# Nanobody variants against the bacterial small ribosomal subunit protein uS17

Target, small ribosomal subunit protein uS17 from Bacteria: MSKIMSDTTNPEATPERNLRKSREGVVVSNKMNKTIVIAIVERIRHQKYEKFITRTKKLYAHDETNSAQIGDRVRVMETRPLSKLKRWRVIEILERAK

Starting nanobody, numbered sequentially along the chain: QVQLQESGGGLVQAGGSLRLSCAASGRTSGLALMGWFRQAPGKEREFVTAIEWNGGSTNYADSVKGRFTISRDNAKNTAYLQMNSLKPEDTAVYYCAGLALLSPYTLALKLYWGQGTQVTVSS

Structure prediction before any mutation:
């Protein structure tokens, strides 16, 4: 998992698993056409304090069918930039809200 | 696993103020964000504001910037929403929302909701 961006592996081994980042998160905005905002959590090493912290981050993802709703848990996959901020696309709704 | 209890709603004149509270209980160790959404009659639930639980960073919807202030008291597991300069278009049911890890061993998140409290702003 350490060589995310430089994965130039064999073309024959092109399952989704070996080349691109995916993330799971919760939809927090779906007001834009074909675009959702999701919240994800990362554990990162804080460079000044030498300890892990939990940090929330917003990702902008393409939702071609406008099907994701606020509170849904979704999986998104990294894609070519679709706009300045939109570098992800929804590939699965894992759990509907409510 | 996480329960949210809201208070502070009510009826207020335009230009007035209200303060909402949301206390989290249950398994709160994985709490990452707390905030509010609101739902006006006939409309979809919309984001209002959130505060990152450990870092304190805040985010506001454009429609409330400068009028609403979110804060938190981590010792009480409670978030507060100070709403000033209220307008009739702020009338809605306000839902506290908490975003929390499902387990200490995963980064999967779940959004938990409070029961909602009515805020009515009369003109």
């Amino acid at each position: 998992m350490s060589k995310i961006m430089s994965d130039t592996t064999n073309p024959e081994a092109t399952p989704e698993r070996n080349l691109r980042k995916s993330r799971e998160g919760v939809v927090v905005s779906n007001k834009m056409n074909k675009t959702i905002v999701i919240a994800i959590v990362e554990r990162i090493r804080h460079q000044k304090y030498e300890k892990f912290i939990t940090r929330t981050k917003k990702l902008y993802a393409h939702d071609e069918t406008n099907s994701a709703q606020i509170g849904d848990r979704v999986r998104v996959m990294e894609t070519r930039p679709l706009s300045k901020l939109k570098r992800w696309r929804v590939i699965e709704i894992l759990e509907r809200a409510k | 696993q996480v329960q949210l209890q809201e208070s502070g709603g009510g009826l207020v004149q335009a230009g007035g103020s209200l303060r909402l509270s949301c206390a989290a209980s249950g398994r709160t160790s994985g709490l990452a964000l707390m905030g509010w959404f609101r739902q006006a009659p006939g409309k979809e639930r919309e984001f209002v504001t959130a505060i990152e639980w450990n870092g304190g960073s805040t985010n506001y919807a454009d429609s409330v910037k400068g009028r609403f202030t979110i804060s938190r008291d981590n010792a009480k597991n409670t978030a507060y929403l100070q709403m000033n300069s209220l307008k009739p278009e702020d009338t809605a049911v306000y839902y506290c929302a908490g975003l929390a890890l499902l387990s200490p061993y995963t980064l999967a998140l779940k959004l938990y909701w409070g029961q909602g409290t009515q805020v009515t702003v009369s003109s």

The structures and binding outcomes on this page all came from a structure prediction model; none was measured in a laboratory.

## 1. L33Q and E52R

The first variant carried two substitutions. Leu33, in CDR1 of the binder, had packed against the target's Thr56, and Glu52, in CDR2, had hydrogen-bonded to the same threonine.

After L33Q and E52R, the binder was predicted to show a loss in affinity relative to the parent sequence, which stayed as it was. The model gave no dependable pose, so the new contacts cannot be described. One likely factor is charge: E52R put a positive side chain close to the target's Arg55 and its neighboring lysines. The pair does not show how much L33Q contributed.

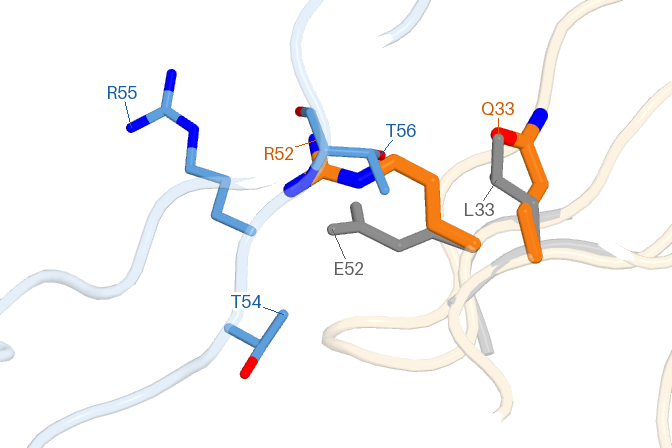
Close-up of L33Q and E52R laid onto the earlier design's pose, with old binder side chains in gray, new ones in orange, and the target's Thr54, Arg55 and Thr56 in blue. Each close-up shows one of several predicted models, with close polar atoms joined by dashes; the discussion ignores those that don't recur across predictions.

## 2. L107F and K110L

Both substitutions fell in CDR3. Leu107 had packed on the target's Arg43, and Lys110 had formed a salt bridge with the target's Glu95.

L107F with K110L vs. the parent sequence: predicted weaker. The variant was dropped. Its pose was too uncertain to read contacts from. K110L removed the positive charge that had paired with Glu95, which probably hurt, but the effect of the larger ring at position 107 could not be separated from it.

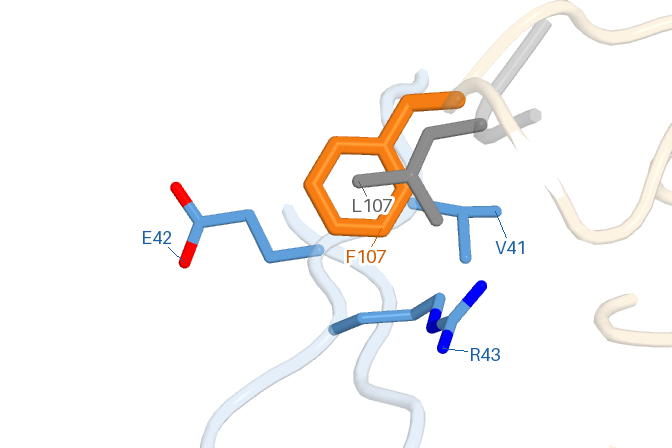
Close-up of L107F, with the target's Val41, Glu42 and Arg43.

## 3. L101M

This variant tested one CDR3 position alone. Leu101 had packed on the target's Val41.

Once L101M was introduced, the predicted interaction between binder and target persisted essentially unaltered, and the parent sequence was kept. Met101 made only light contact with the target's Val41, Arg43 and Thr54. Leucine and methionine are both uncharged, hydrophobic and of similar size, which may be why the exchange cost so little.

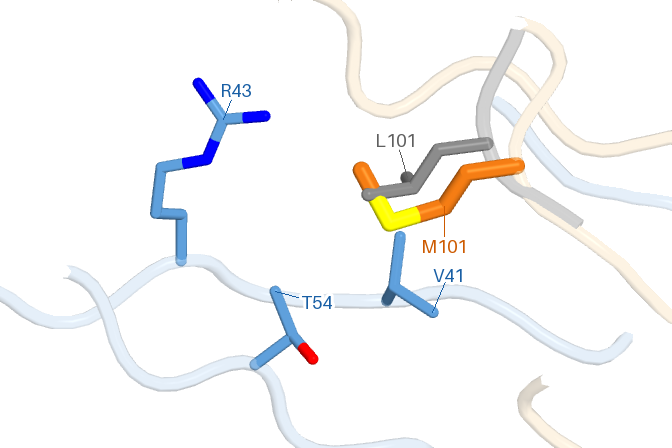
Close-up of L101M, with the target's Val41, Arg43 and Thr54.

## 4. L109F and L111R

Two more CDR3 leucines were replaced together. Leu109 had packed on the target's Ile40 and Val41, and Leu111 on its Val26.

Change: L109F and L111R. Predicted effect on the binder's hold on the target: looser. The parent sequence was unchanged. No trustworthy pose emerged for the variant. L111R placed a charge where a hydrophobic side chain had met a valine, a plausible source of the loss, though L109F may have contributed too.

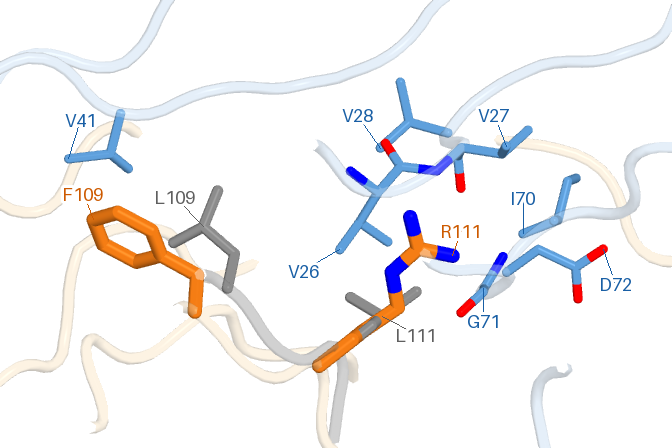
Close-up of L109F and L111R laid onto the earlier design's pose, with the target's Val26, Val27, Val28, Val41, Ile70, Gly71 and Asp72.

## 5. L111M

Position 111 was then changed by itself. In the parent sequence, Leu111 still packed on the target's Val26.

Following L111M, binding to the target was predicted to be enhanced, and Met111 entered the parent sequence. The methionine kept the packing on Val26 and added packing on the target's Gly71. Its longer, still hydrophobic side chain probably allowed the wider contact. As the only substitution in the variant, L111M accounts for the predicted gain.

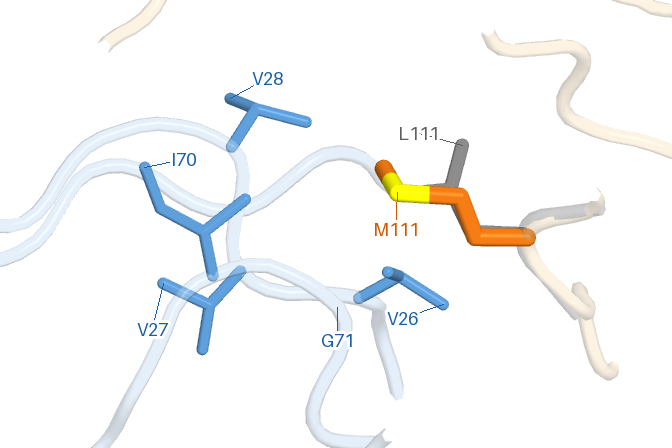
Close-up of L111M, with the target's Val26, Val27, Val28, Ile70 and Gly71.

## 6. T106S and L109I

Two CDR3 residues changed here. Thr106 had made slight contact with the target's Arg43, while Leu109 had packed on the target's Ala39, Ile40 and Val41.

After T106S and L109I, the binder was predicted to show a gain in affinity over the parent sequence, and both substitutions were carried forward. The backbone of Ser106 now hydrogen-bonded to Arg43. Ile109 packed on the target's Gly25, Val26, Ile40 and Val41. Elsewhere, the binder's Glu46 formed a salt bridge with the target's Lys31, while Met111 lost its packing on Gly71. Ile109 stayed hydrophobic on a largely hydrophobic surface, which may have helped, but the gain belongs to the pair.

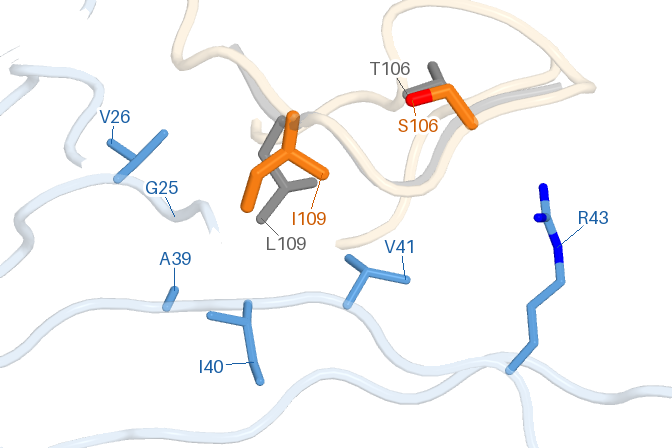
Close-up of T106S and L109I, with the target's Gly25, Val26, Ala39, Ile40, Val41 and Arg43.

## 7. S106Y and L107V

The next variant altered two neighbors in CDR3. Ser106 had held the target's Arg43 through a backbone hydrogen bond, and Leu107 had packed on the target's Val41, Glu42 and Arg43.

S106Y with L107V vs. the parent sequence: predicted much weaker. Neither was kept. Tyr106 made no lasting contact with the target, and Val107 only grazed Val41. The binder's Ile109 also lost its packing on Ile40. New contacts from the binder's Ala32 to Val41 and from its Asn54 to the target's Thr54 did not make up for this. Valine is shorter than leucine, which probably explains the thinner contact at 107.

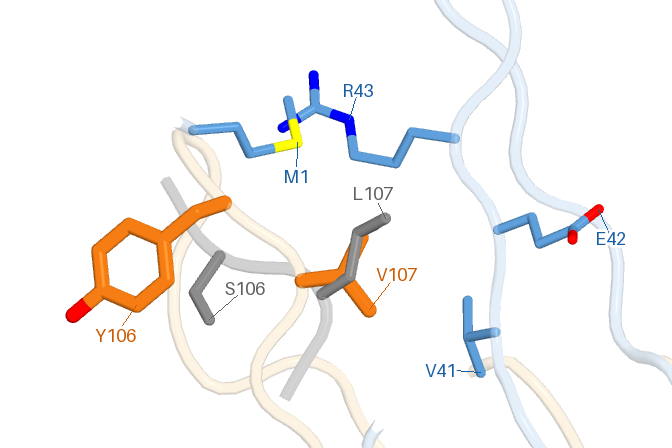
Close-up of S106Y and L107V, with the target's Met1, Val41, Glu42 and Arg43.

## 8. L102N and S106D

CDR3 changed at two sites again. Leu102 had made slight contact with the target's Arg73, and Ser106 had its backbone hydrogen bond to the target's Arg43.

Once L102N and S106D were introduced, the predicted interaction between binder and target weakened greatly, so the parent sequence stood. Neither new residue held a steady contact with the target, and the binder's Leu107 lost its packing on Glu42. An aspartate near an arginine might have been expected to help, yet no salt bridge appeared. The lost contacts are modest and do not fully explain so large a drop.

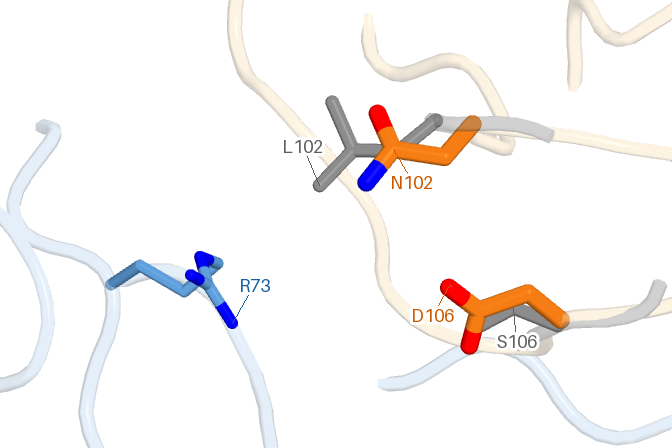
Close-up of L102N and S106D, with the target's Arg73.

## 9. A32Y and L101W

This variant put large aromatic residues in CDR1 and CDR3. Ala32 had lightly touched the target's Val41 and Thr56, and Leu101 had packed on Val41.

Change: A32Y and L101W. Predicted effect on the binder's hold on the target: much looser. The parent sequence was retained. The model could not place the variant reliably, so there are no new contacts to report. Both side chains were much larger than those they replaced, and crowding is a reasonable guess, without showing which one mattered more.

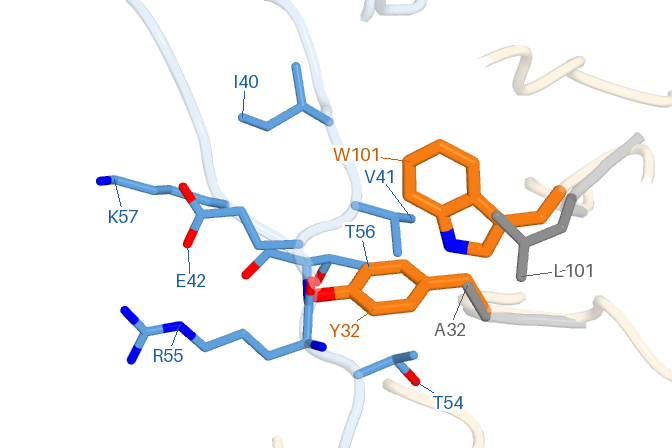
Close-up of A32Y and L101W laid onto the earlier design's pose, with the target's Ile40, Val41, Glu42, Thr54, Arg55, Thr56 and Lys57.

## 10. S57D

A single CDR2 residue was changed. Ser57 had made no steady contact with the target.

Following S57D, binding to the target was predicted to be essentially unaltered, and the substitution was not adopted. Asp57 came only into light contact with the target's Arg55. The charges are opposite, but no salt bridge was modelled, which fits the lack of any clear benefit.

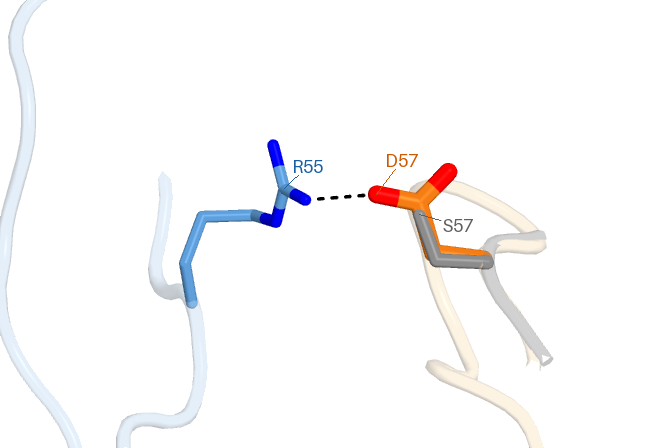
Close-up of S57D, with the target's Arg55.

## 11. L101I and L102A

Two adjacent CDR3 leucines were replaced. Leu101 had packed on the target's Val41, and Leu102 had lightly touched the target's Arg73.

After L101I and L102A, the binder was predicted to show a large loss in affinity relative to the parent sequence, which remained in place. Ile101 kept its packing on Val41, whereas Ala102 had no steady contact. The binder's Met111 regained packing on Gly71, but its Glu52 lost a hydrogen bond to the backbone of the target's Thr56. Alanine's smaller side chain may account for the lost contact at 102; the size of the overall drop remains only partly explained.

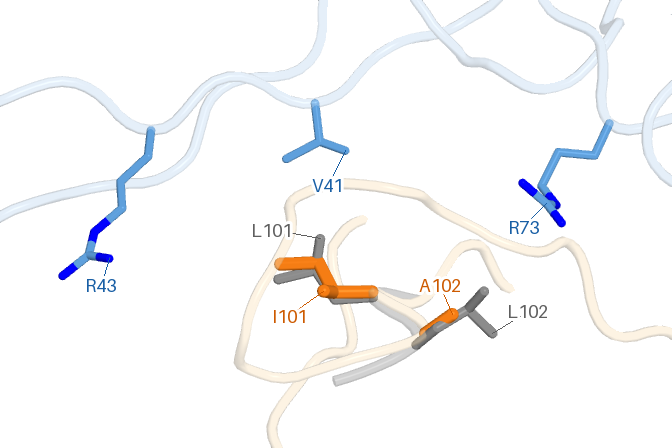
Close-up of L101I and L102A, with the target's Val41, Arg43 and Arg73.

## 12. G30S and L99M

One substitution lay in CDR1 and one in CDR3. Gly30 had made no steady contact with the target, and Leu99 had packed on the target's Val26.

G30S with L99M vs. the parent sequence: predicted stronger. Both substitutions joined the parent sequence. Ser30 still made no steady contact, while Met99 packed on the target's Val26, Ala39 and Val41. The binder's Ala32, Phe37 and Arg45 gained packing on Val41, Gly71 and Ile70 respectively. In exchange, Phe37 lost Val28, Glu46 lost its salt bridge with Lys31, and Leu107 lost Glu42. Methionine's longer hydrophobic side chain probably helped it cover more of the surface, though G30S was never tested apart.

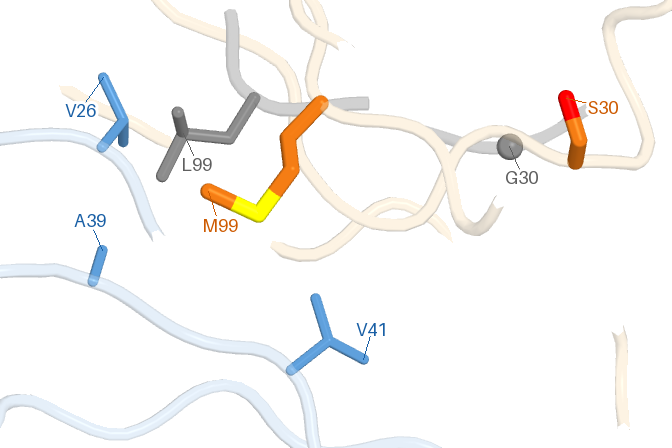
Close-up of G30S and L99M, with the target's Val26, Ala39 and Val41.

## 13. P104E and L107K

Two charged residues were brought into CDR3. Pro104 had lightly touched the target's Arg43, and Leu107 had packed on the target's Arg23.

Once P104E and L107K were introduced, the predicted interaction between binder and target persisted essentially unaltered, and neither substitution was carried forward. Glu104 packed on Arg43 and formed a salt bridge with it. Lys107 still packed on Arg23, while the binder's Met111 lost packing on Arg73. The new salt bridge may have been offset by the like charges of Lys107 and Arg23, but the pair leaves this open.

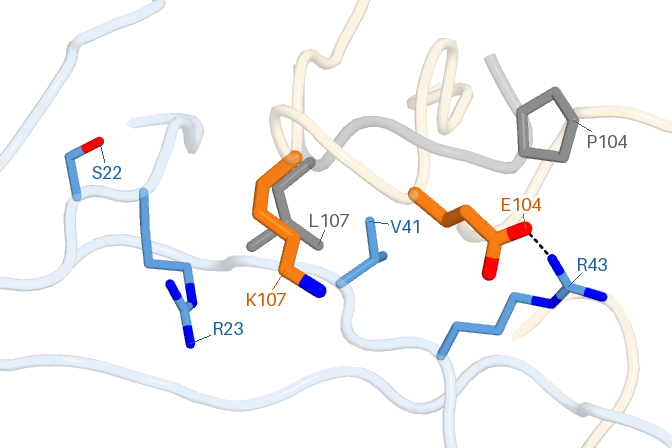
Close-up of P104E and L107K, with the target's Ser22, Arg23, Val41 and Arg43.

## 14. E52T and I109D

Here one CDR2 and one CDR3 residue changed. Glu52 had packed on the target's Arg55 and Thr56 and hydrogen-bonded to Thr56, including its backbone. Ile109 had packed on the target's Glu24, Gly25 and Arg73, with its own backbone hydrogen-bonded to Glu24 and Arg73.

Change: E52T and I109D. Predicted effect on the binder's hold on the target: much looser. The parent sequence was kept. The whole pose shifted. Thr52 packed on Thr54, Arg55 and Thr56 and hydrogen-bonded to the backbone of Thr54. Asp109 kept the backbone bond to Arg73 but sat near Glu24, where like charges probably repelled. The binder's Leu33 and Ser57 gained contacts, while its Asn59 and Leu107 lost theirs to Lys58 and Arg23.

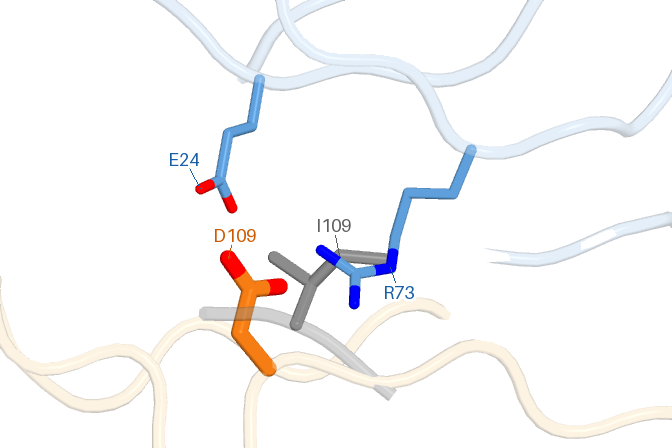
Close-up of I109D, with the old binder laid onto the new pose and the target's Glu24 and Arg73 shown.

## 15. P104V

Position 104 in CDR3 was then changed alone. Pro104 had only lightly touched the target's Arg43.

Following P104V, binding to the target was predicted to be enhanced, and Val104 entered the parent sequence. Its backbone now hydrogen-bonded to Arg43, and the binder's Leu107 gained packing on Val41. Some packing disappeared: Ala32 and Met99 from Val41, and Met111 from Arg73. The new backbone bond is the likeliest reason for the gain, which this variant ties to position 104 alone.

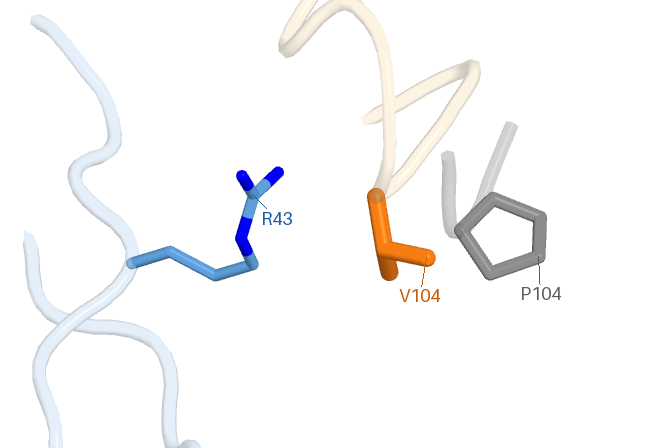
Close-up of P104V, with the target's Arg43.

## 16. Y105F

The neighboring CDR3 residue, Tyr105, had hydrogen-bonded to the target's Arg43 through its backbone.

After Y105F, the binder was predicted to show parity in affinity with the parent sequence, and Tyr105 was kept. Phe105 made only light contact with Arg43. Phenylalanine keeps the aromatic ring and lacks only the hydroxyl, so that group was probably not important here.

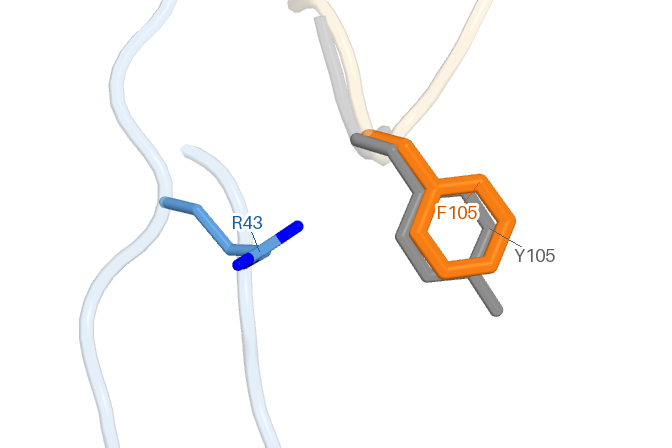
Close-up of Y105F, with the target's Arg43.

## 17. L107W and I109L

Two CDR3 positions were changed together. Leu107 had packed on the target's Arg23 and Val41. Ile109 had packed on the target's Glu24, Gly25 and Arg73, with backbone hydrogen bonds to Glu24 and Arg73.

L107W with I109L vs. the parent sequence: predicted much weaker. Neither was adopted. With no reliable pose, the new contacts are unknown. Tryptophan is far bulkier than leucine and may not have fitted, but the share due to I109L is unresolved.

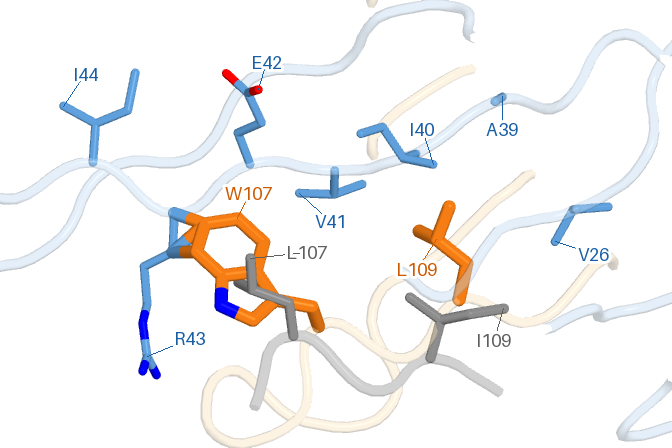
Close-up of L107W and I109L, with the target's Val26, Ala39, Ile40, Val41, Glu42, Arg43 and Ile44.

## The final sequence

The strongest predicted binder was the P104V variant, which also carried G30S, L99M, T106S, L109I and L111M. Its predicted advantage over the starting nanobody was large.

Final nanobody: QVQLQESGGGLVQAGGSLRLSCAASGRTSSLALMGWFRQAPGKEREFVTAIEWNGGSTNYADSVKGRFTISRDNAKNTAYLQMNSLKPEDTAVYYCAGMALLSVYSLAIKMYWGQGTQVTVSS

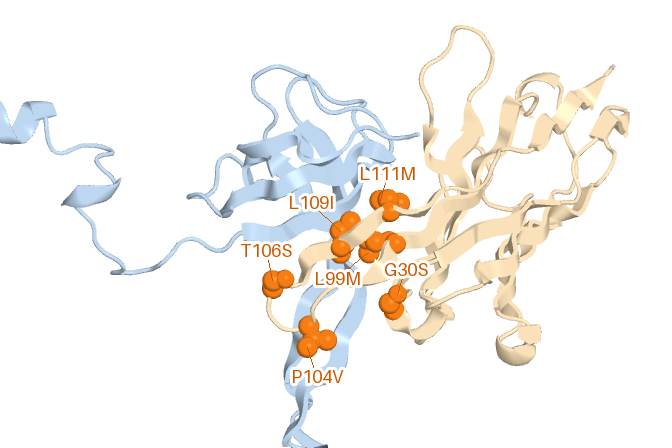
The whole final complex, with the target in pale blue, the binder in pale orange, and the side chains that differ from the start as orange spheres.

## What this target wants from a binder

The predictions favor a CDR3 that lays medium-sized hydrophobic side chains over the target's strands. Position 111 gives the clearest lesson: methionine beat leucine on its own, packing on Val26. Methionine at 99 and isoleucine at 109 also came with gains, though each arrived with a partner. At 101, leucine and methionine were equivalent. Leucine is the safer choice at 107, since phenylalanine, valine and tryptophan all appeared in losing pairs. Leu102 is also worth keeping: both variants that replaced it lost heavily, despite its light contact.

Arg43 is best met by the CDR3 backbone. Valine at 104 brought such a hydrogen bond and a gain, while glutamate there, paired with L107K, formed a salt bridge without a net benefit. Serine suited 106 better than tyrosine or aspartate, as far as paired changes can show.

Around the edges, the predictions favor Leu33 and Glu52 against Thr56, and Lys110 against Glu95. Framework residues Phe37, Arg45, Phe47 and Trp113 add packing, but none was tested by substitution.

The things to avoid are a positive charge at 52 near Arg55, a negative charge at 109 near Glu24, a charge at 111 beside Val26, and large aromatic residues at 101 or 107. Each of these warnings rests on paired substitutions, so they are cautions rather than settled rules.